Client: The target is a nuclear transport factor 2 family protein from Pectinatus frisingensis.

Target sequence: MTVTNGILNFVNKREIQDLVSRYILALDEKCFNNKIFETIFAAQAGVKLPSIDSACGDIDTIMNLHRTLLSQFESTHHMSSDLLVVFITSKEAAVRCNLSVIHRYNKVGKEKNGEEFLIVRDVLEGKVRQIGNKWYFFDVCIKVIYRQ

Starting minibinder: NPMTVEELKKLIKELADAMAAEVIEEFGDSENAERFKEEIAAMLKEDLSPDELFDAFVRLVRQFVDRVENQ

A model of the two together, with the target as the first chain:
Amino acid sequence: MTVTNGILNFVNKREIQDLVSRYILALDEKCFNNKIFETIFAAQAGVKLPSIDSACGDIDTIMNLHRTLLSQFESTHHMSSDLLVVFITSKEAAVRCNLSVIHRYNKVGKEKNGEEFLIVRDVLEGKVRQIGNKWYFFDVCIKVIYRQ
Amino acid sequence: NPMTVEELKKLIKELADAMAAEVIEEFGDSENAERFKEEIAAMLKEDLSPDELFDAFVRLVRQFVDRVENQ
Repeated sequence: MTVTNGILNFVNKREIQDLVSRYILALDEKCFNNKIFETIFAAQAGVKLPSIDSACGDIDTIMNLHRTLLSQFESTHHMSSDLLVVFITSKEAAVRCNLSVIHRYNKVGKEKNGEEFLIVRDVLEGKVRQIGNKWYFFDVCIKVIYRQ
Repeated sequence: NPMTVEELKKLIKELADAMAAEVIEEFGDSENAERFKEEIAAMLKEDLSPDELFDAFVRLVRQFVDRVENQ
């Protein structure tokens, strides 16, 4: 099924890229609400973020982990690149991309860290599942490669 | 110039015919192939915008693949 698989791979990769973009946009816009996060994560998901304990659970658990991580920053700017998608099945894929993130500390963060900015280069590794006609993360691991 | 609805319909018809032919050739599943072509033909008669038409096409392709894989 060369033509059929070609079409599905093209559409699925675009939808998964859109998913990654919506995820990092939600972080930058601090959209910590169930309506938004339910479009990004499956009902149960595992997340491991830098410098914080991992969590596995529902949308509230996932949101609270992100809120805690980002609570020391006034603003963030996430950029993603080099998305790699490896399909495990027609409805599940492993994903990997580079992240470049500029964080601006808030007042508390500046006092604690002695810096105005934190600049990080990360790798996002995730697993995504198609439910209905939409793709969702059910696993996300963000690994720090380099800090400036 | 953006692709017109009629140009998109023509492309969808050509792709659907190719997909149906692949399934017959690779799996011998003429029943699902014919059902898919009928579903596409019905969809093409609807008054849909280009975005709606493409979304409907993708949904039918996914359903088609699910049926073929679950035989």

Consultant: All structures and binding outcomes here are computed, and none is measured.

Client: How does the binder mutant A18V+R62L+E69K compare with the start?

Consultant: It is level by the score, so the start remains the reference. In the binder's third helix, R62 hydrogen-bonds to target N12 and N133 and forms a salt bridge with target E15. Leucine trades those bonds for nonpolar contact with target V11 and E15. V18 meets target V3 as alanine does, and K69 only grazes the target. A new salt bridge from binder D55 to target R14 may help offset the losses.

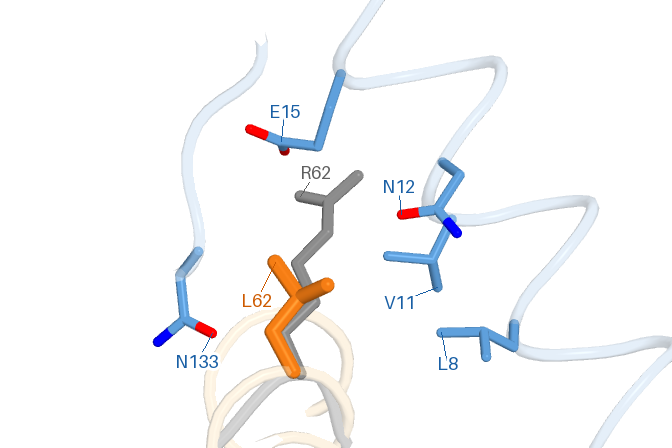
R62L near target V11, N12, E15 and N133, with the old binder laid onto the new pose, the old side chain gray, the new one orange and target residues blue. Here and below, any dashes link polar atoms that lie close in one sampled model; only those that persist from model to model count as bonds in the text.

Client: What about L15M+R59L+E69R?

Consultant: This mutant is inferior by the score, and its placement is uncertain. In the reference, L15 on the binder's first helix rests against target I7, while R59 and E69 only brush the target. Flexible methionine may fit I7 less well, but any of the mutations could be responsible.

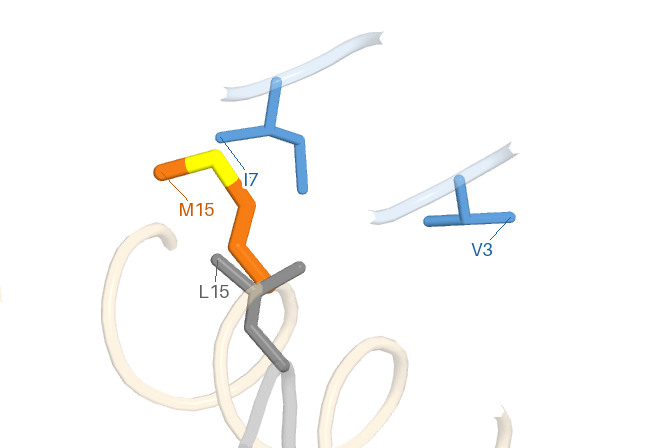
L15M beside target V3 and I7.

Client: And D51E+N70S?

Consultant: The score is essentially unchanged, and the reference stays. Neither third-helix position holds a steady contact with the target, before or after.

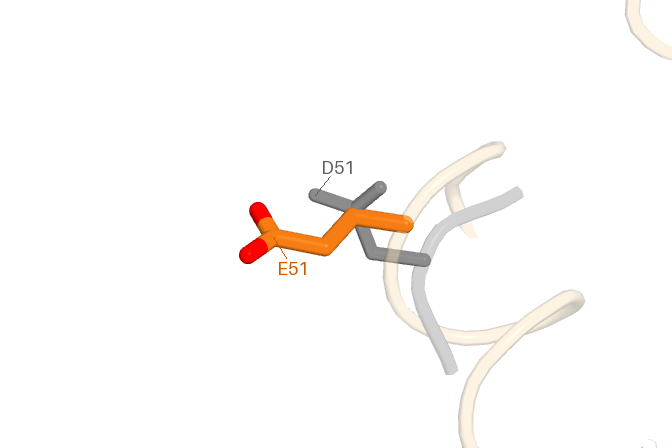
D51E, with no target residue close enough to draw.

Client: What happens with V23F+V58Y+R59N?

Consultant: By the score it is far inferior, with no reliable binding mode. The binder's V23 normally lies against target M1, and its V58 against target V11. Aromatic rings may be too bulky for these spots, though R59N changes too.

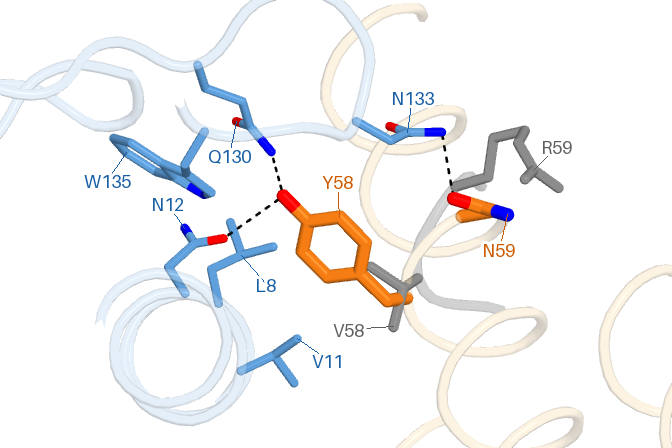
V58Y and R59N near target L8, V11, N12 and N133.

Client: How does M19I+E26H fare?

Consultant: It is much inferior by the score, and the model cannot place it with confidence. In the reference's first helix, M19 covers target T4 and I7, while E26 touches target M1 and hydrogen-bonds to its backbone. Histidine lacks glutamate's negative charge, which could matter, but the two mutations are not separated here.

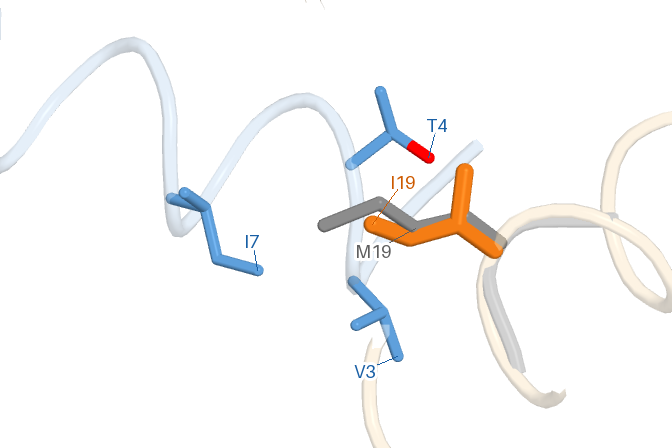
M19I near target V3, T4 and I7, with the mutant laid onto the earlier design's pose.

Client: What does A18V+F54L+D66Q do?

Consultant: The result is inferior by the score. V18 still reaches target V3, but L54 loses phenylalanine's contact with target V11, and neutral Q66 loses aspartate's salt bridge to target K91. Those third-helix losses are plausible causes.

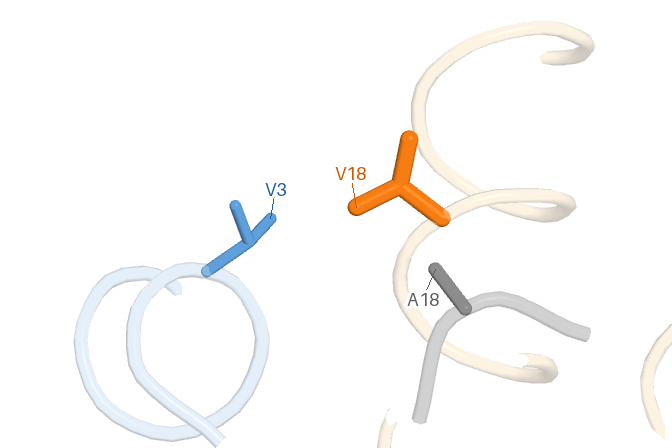
A18V beside target V3.

Client: And E26M+R59Q+R62Q?

Consultant: That one is far inferior by the score, without a dependable pose. Methionine cannot replace E26's side-chain hydrogen bond to target M1, glutamine cannot replace R62's salt bridge to target E15, and R59's slight touch on target N133 also changes. Since an earlier mutant stays level without R62, I suspect E26M more.

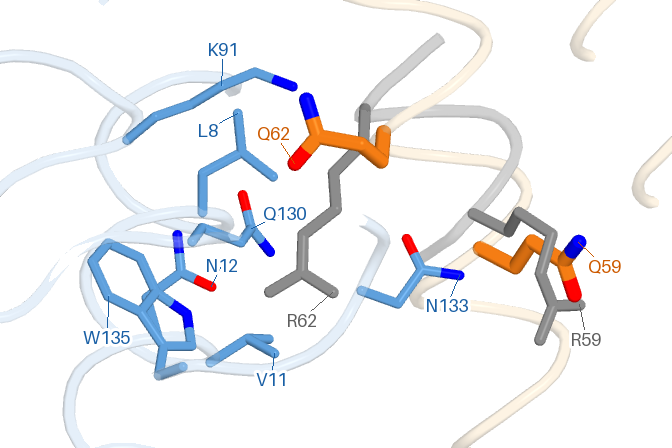
R62Q and R59Q near target V11, N12, Q130 and N133.

Client: How about L15F+E26V?

Consultant: It is heavily inferior by the score, and where it sits is unclear. A ring replaces the leucine facing target I7, and a short nonpolar side chain replaces the glutamate bonded to target M1. Crowding, the missing bond or both could explain it.

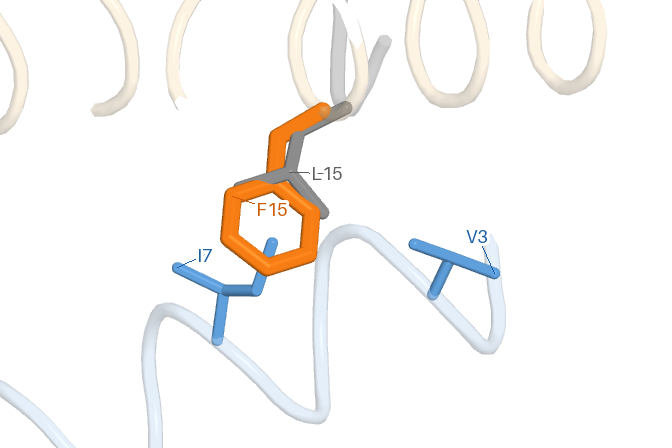
L15F beside target V3 and I7.

Client: What comes of A18I+Q63E?

Consultant: This mutant is superior by the score and becomes the reference. Like alanine, I18 contacts target V3, but it offers more hydrophobic surface, which may fill the gap better. Binder position 63 has no steady target contact either way, and binder F54 loses touch with target V11. The contacts alone do not show which mutation earns the gain.

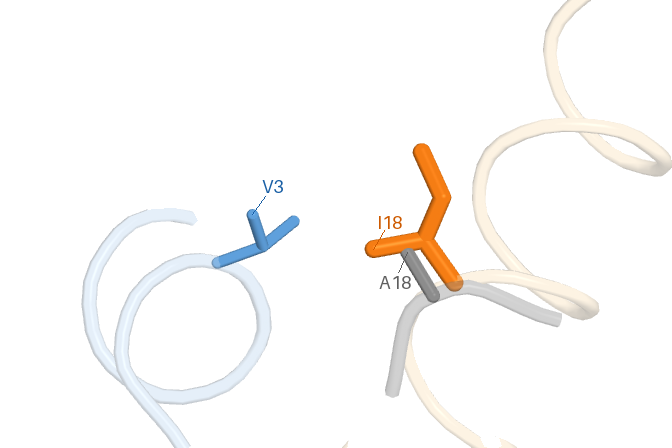
A18I beside target V3.

Client: What about E22L+V23A+F27E?

Consultant: By the score it is greatly inferior, with no trustworthy pose. The binder's E22 hydrogen-bonds to the backbone of target T2, V3 and T4 and to the T4 side chain. A carboxylate suits the exposed amide groups at the start of a helix, and leucine cannot bond to them. The other mutations also shrink or charge the binder's nonpolar surface against target M1.

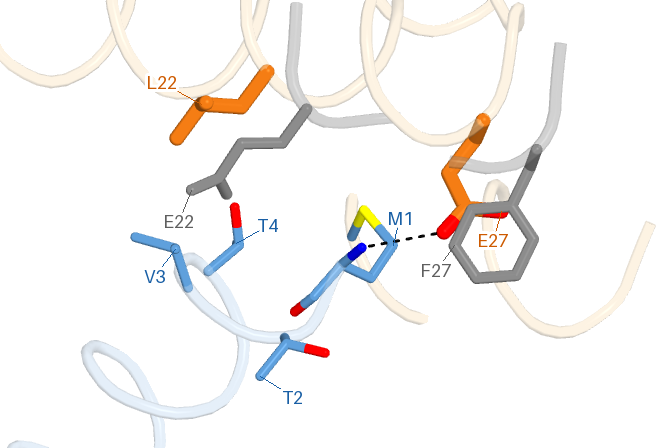
E22L and F27E near target M1, T2, V3 and T4.

Client: And E26Q+V61S?

Consultant: It proves far inferior by the score, and its position is unresolved. Glutamine keeps E26's length but removes the charge beside target M1. Serine puts a small polar group where binder V61 meets the hydrophobic target L8. Either could be costly.

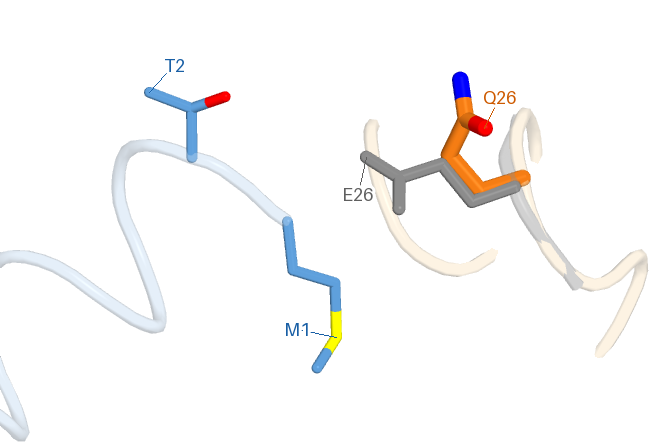
E26Q near target M1 and T2, with the mutant laid onto the earlier design's pose.

Client: How does I18L+V23I+E26R do?

Consultant: The score marks it as much inferior. L18 no longer holds target V3, so side-chain shape seems to matter there. I23 and R26 both touch target M1, but the hydrogen bond to its backbone is gone, as is binder E22's bond to target T2. The charge reversal may disturb the grip on the target's N-terminus.

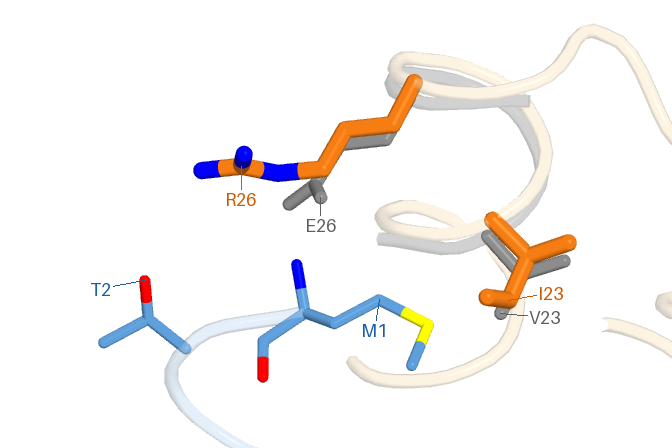
E26R and V23I beside target M1 and T2.

Client: What about M19I+F27Y+F64L?

Consultant: It is superior by the score, making it the new reference. I19 keeps the contacts with target T4 and I7, Y27 keeps a ring against target M1, and position 64 has no steady target contact. Binder F54 regains target V11, while binder V65 loses target L8. The source of the gain is unclear, but M19I is tolerated here, which points toward E26H in the earlier pairing.

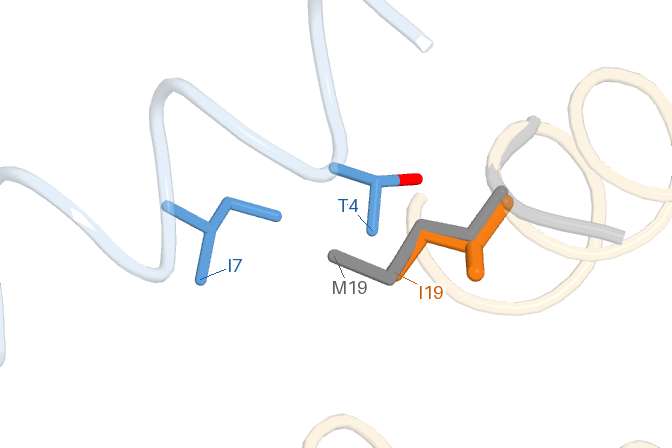
M19I beside target T4 and I7.

Client: And E26A+V61A?

Consultant: This pair is far inferior by the score and yields no convincing pose. In this reference E26 lies against target M1 and V61 against target L8. Alanines probably leave too little surface to fill those places.

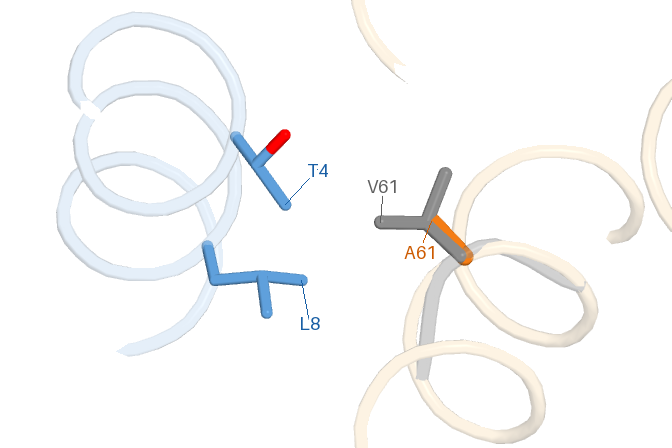
V61A near target T4 and L8, with the mutant laid onto the earlier design's pose.

Client: How does L8M+V61I+Q71N turn out?

Consultant: By the score it is superior, and it takes over as the reference. Valine at 61 contacts target L8, whereas the larger isoleucine reaches target I7 too, although binder I19 loses I7. Binder positions 8 and 71 make no steady target contact. Fuller hydrophobic packing at 61 is the likeliest explanation, though it is not isolated.

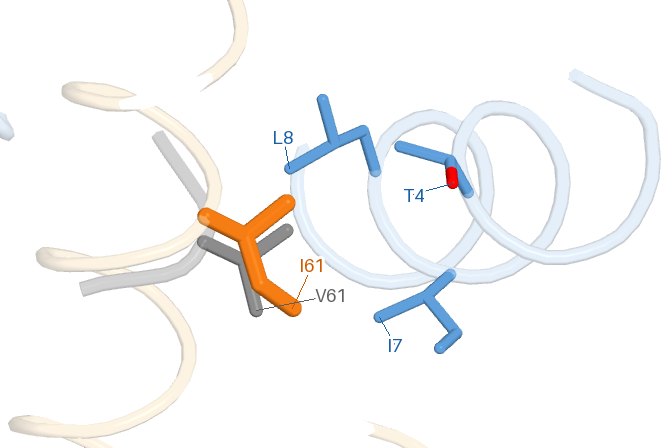
V61I beside target T4, I7 and L8.

Client: What about E22N+F54L+R59L?

Consultant: It is far inferior by the score, with an uncertain placement. Asparagine is shorter than E22 and uncharged, so it may fail to cap the helix at target T2 to T4. The mutant also replaces the F54 ring against target V11 and the R59 side chain now resting on target N133.

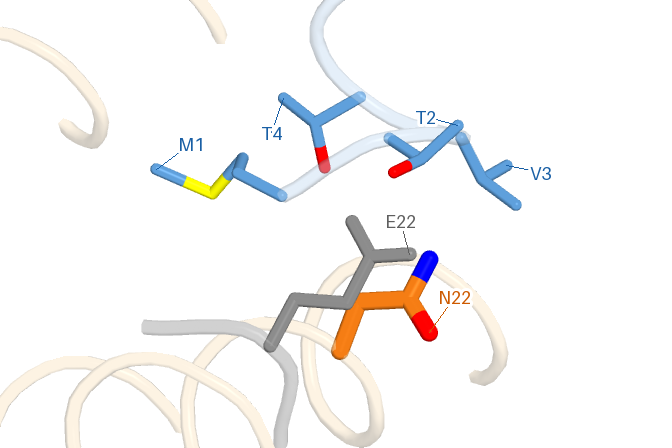
E22N near target M1, T2, V3 and T4.

Client: Which design is best overall?

Consultant: The one carrying L8M+A18I+M19I+F27Y+V61I+Q63E+F64L+Q71N. It is far superior to the start by the score, and its predicted interface is confident.

Final sequence: NPMTVEEMKKLIKELADIIAAEVIEEYGDSENAERFKEEIAAMLKEDLSPDELFDAFVRLIRELVDRVENN

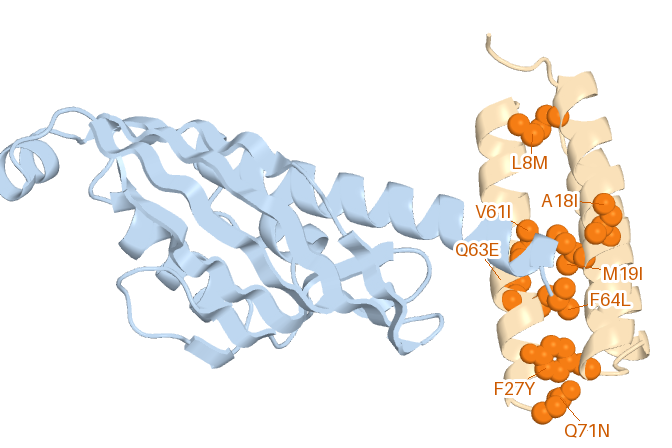
The final complex, with the target pale blue, the binder pale orange and side chains that differ from the start as orange spheres.

Client: So what does this target want from a binder?

Consultant: The predictions favor glutamates at binder positions 22 and 26, bonded to the backbone of the target's first residues. Every mutant replacing either is far inferior, though each carries other mutations too.

They also favor closely fitted hydrophobic side chains along the target's first helix. Binder I18 meets target V3, I19 meets T4, L15 meets I7, I61 spans I7 and L8, and F54 and V58 cover V11. Binder V23 and Y27 lie against target M1. At the edge, binder D66 pairs with target K91 and binder R62 with target E15, although R62 appears replaceable.

The predictions argue against removing either glutamate's charge and, more tentatively, against aromatic bulk at binder positions 15, 23 or 58, leucine at 18 or 54, and small or polar residues at 61.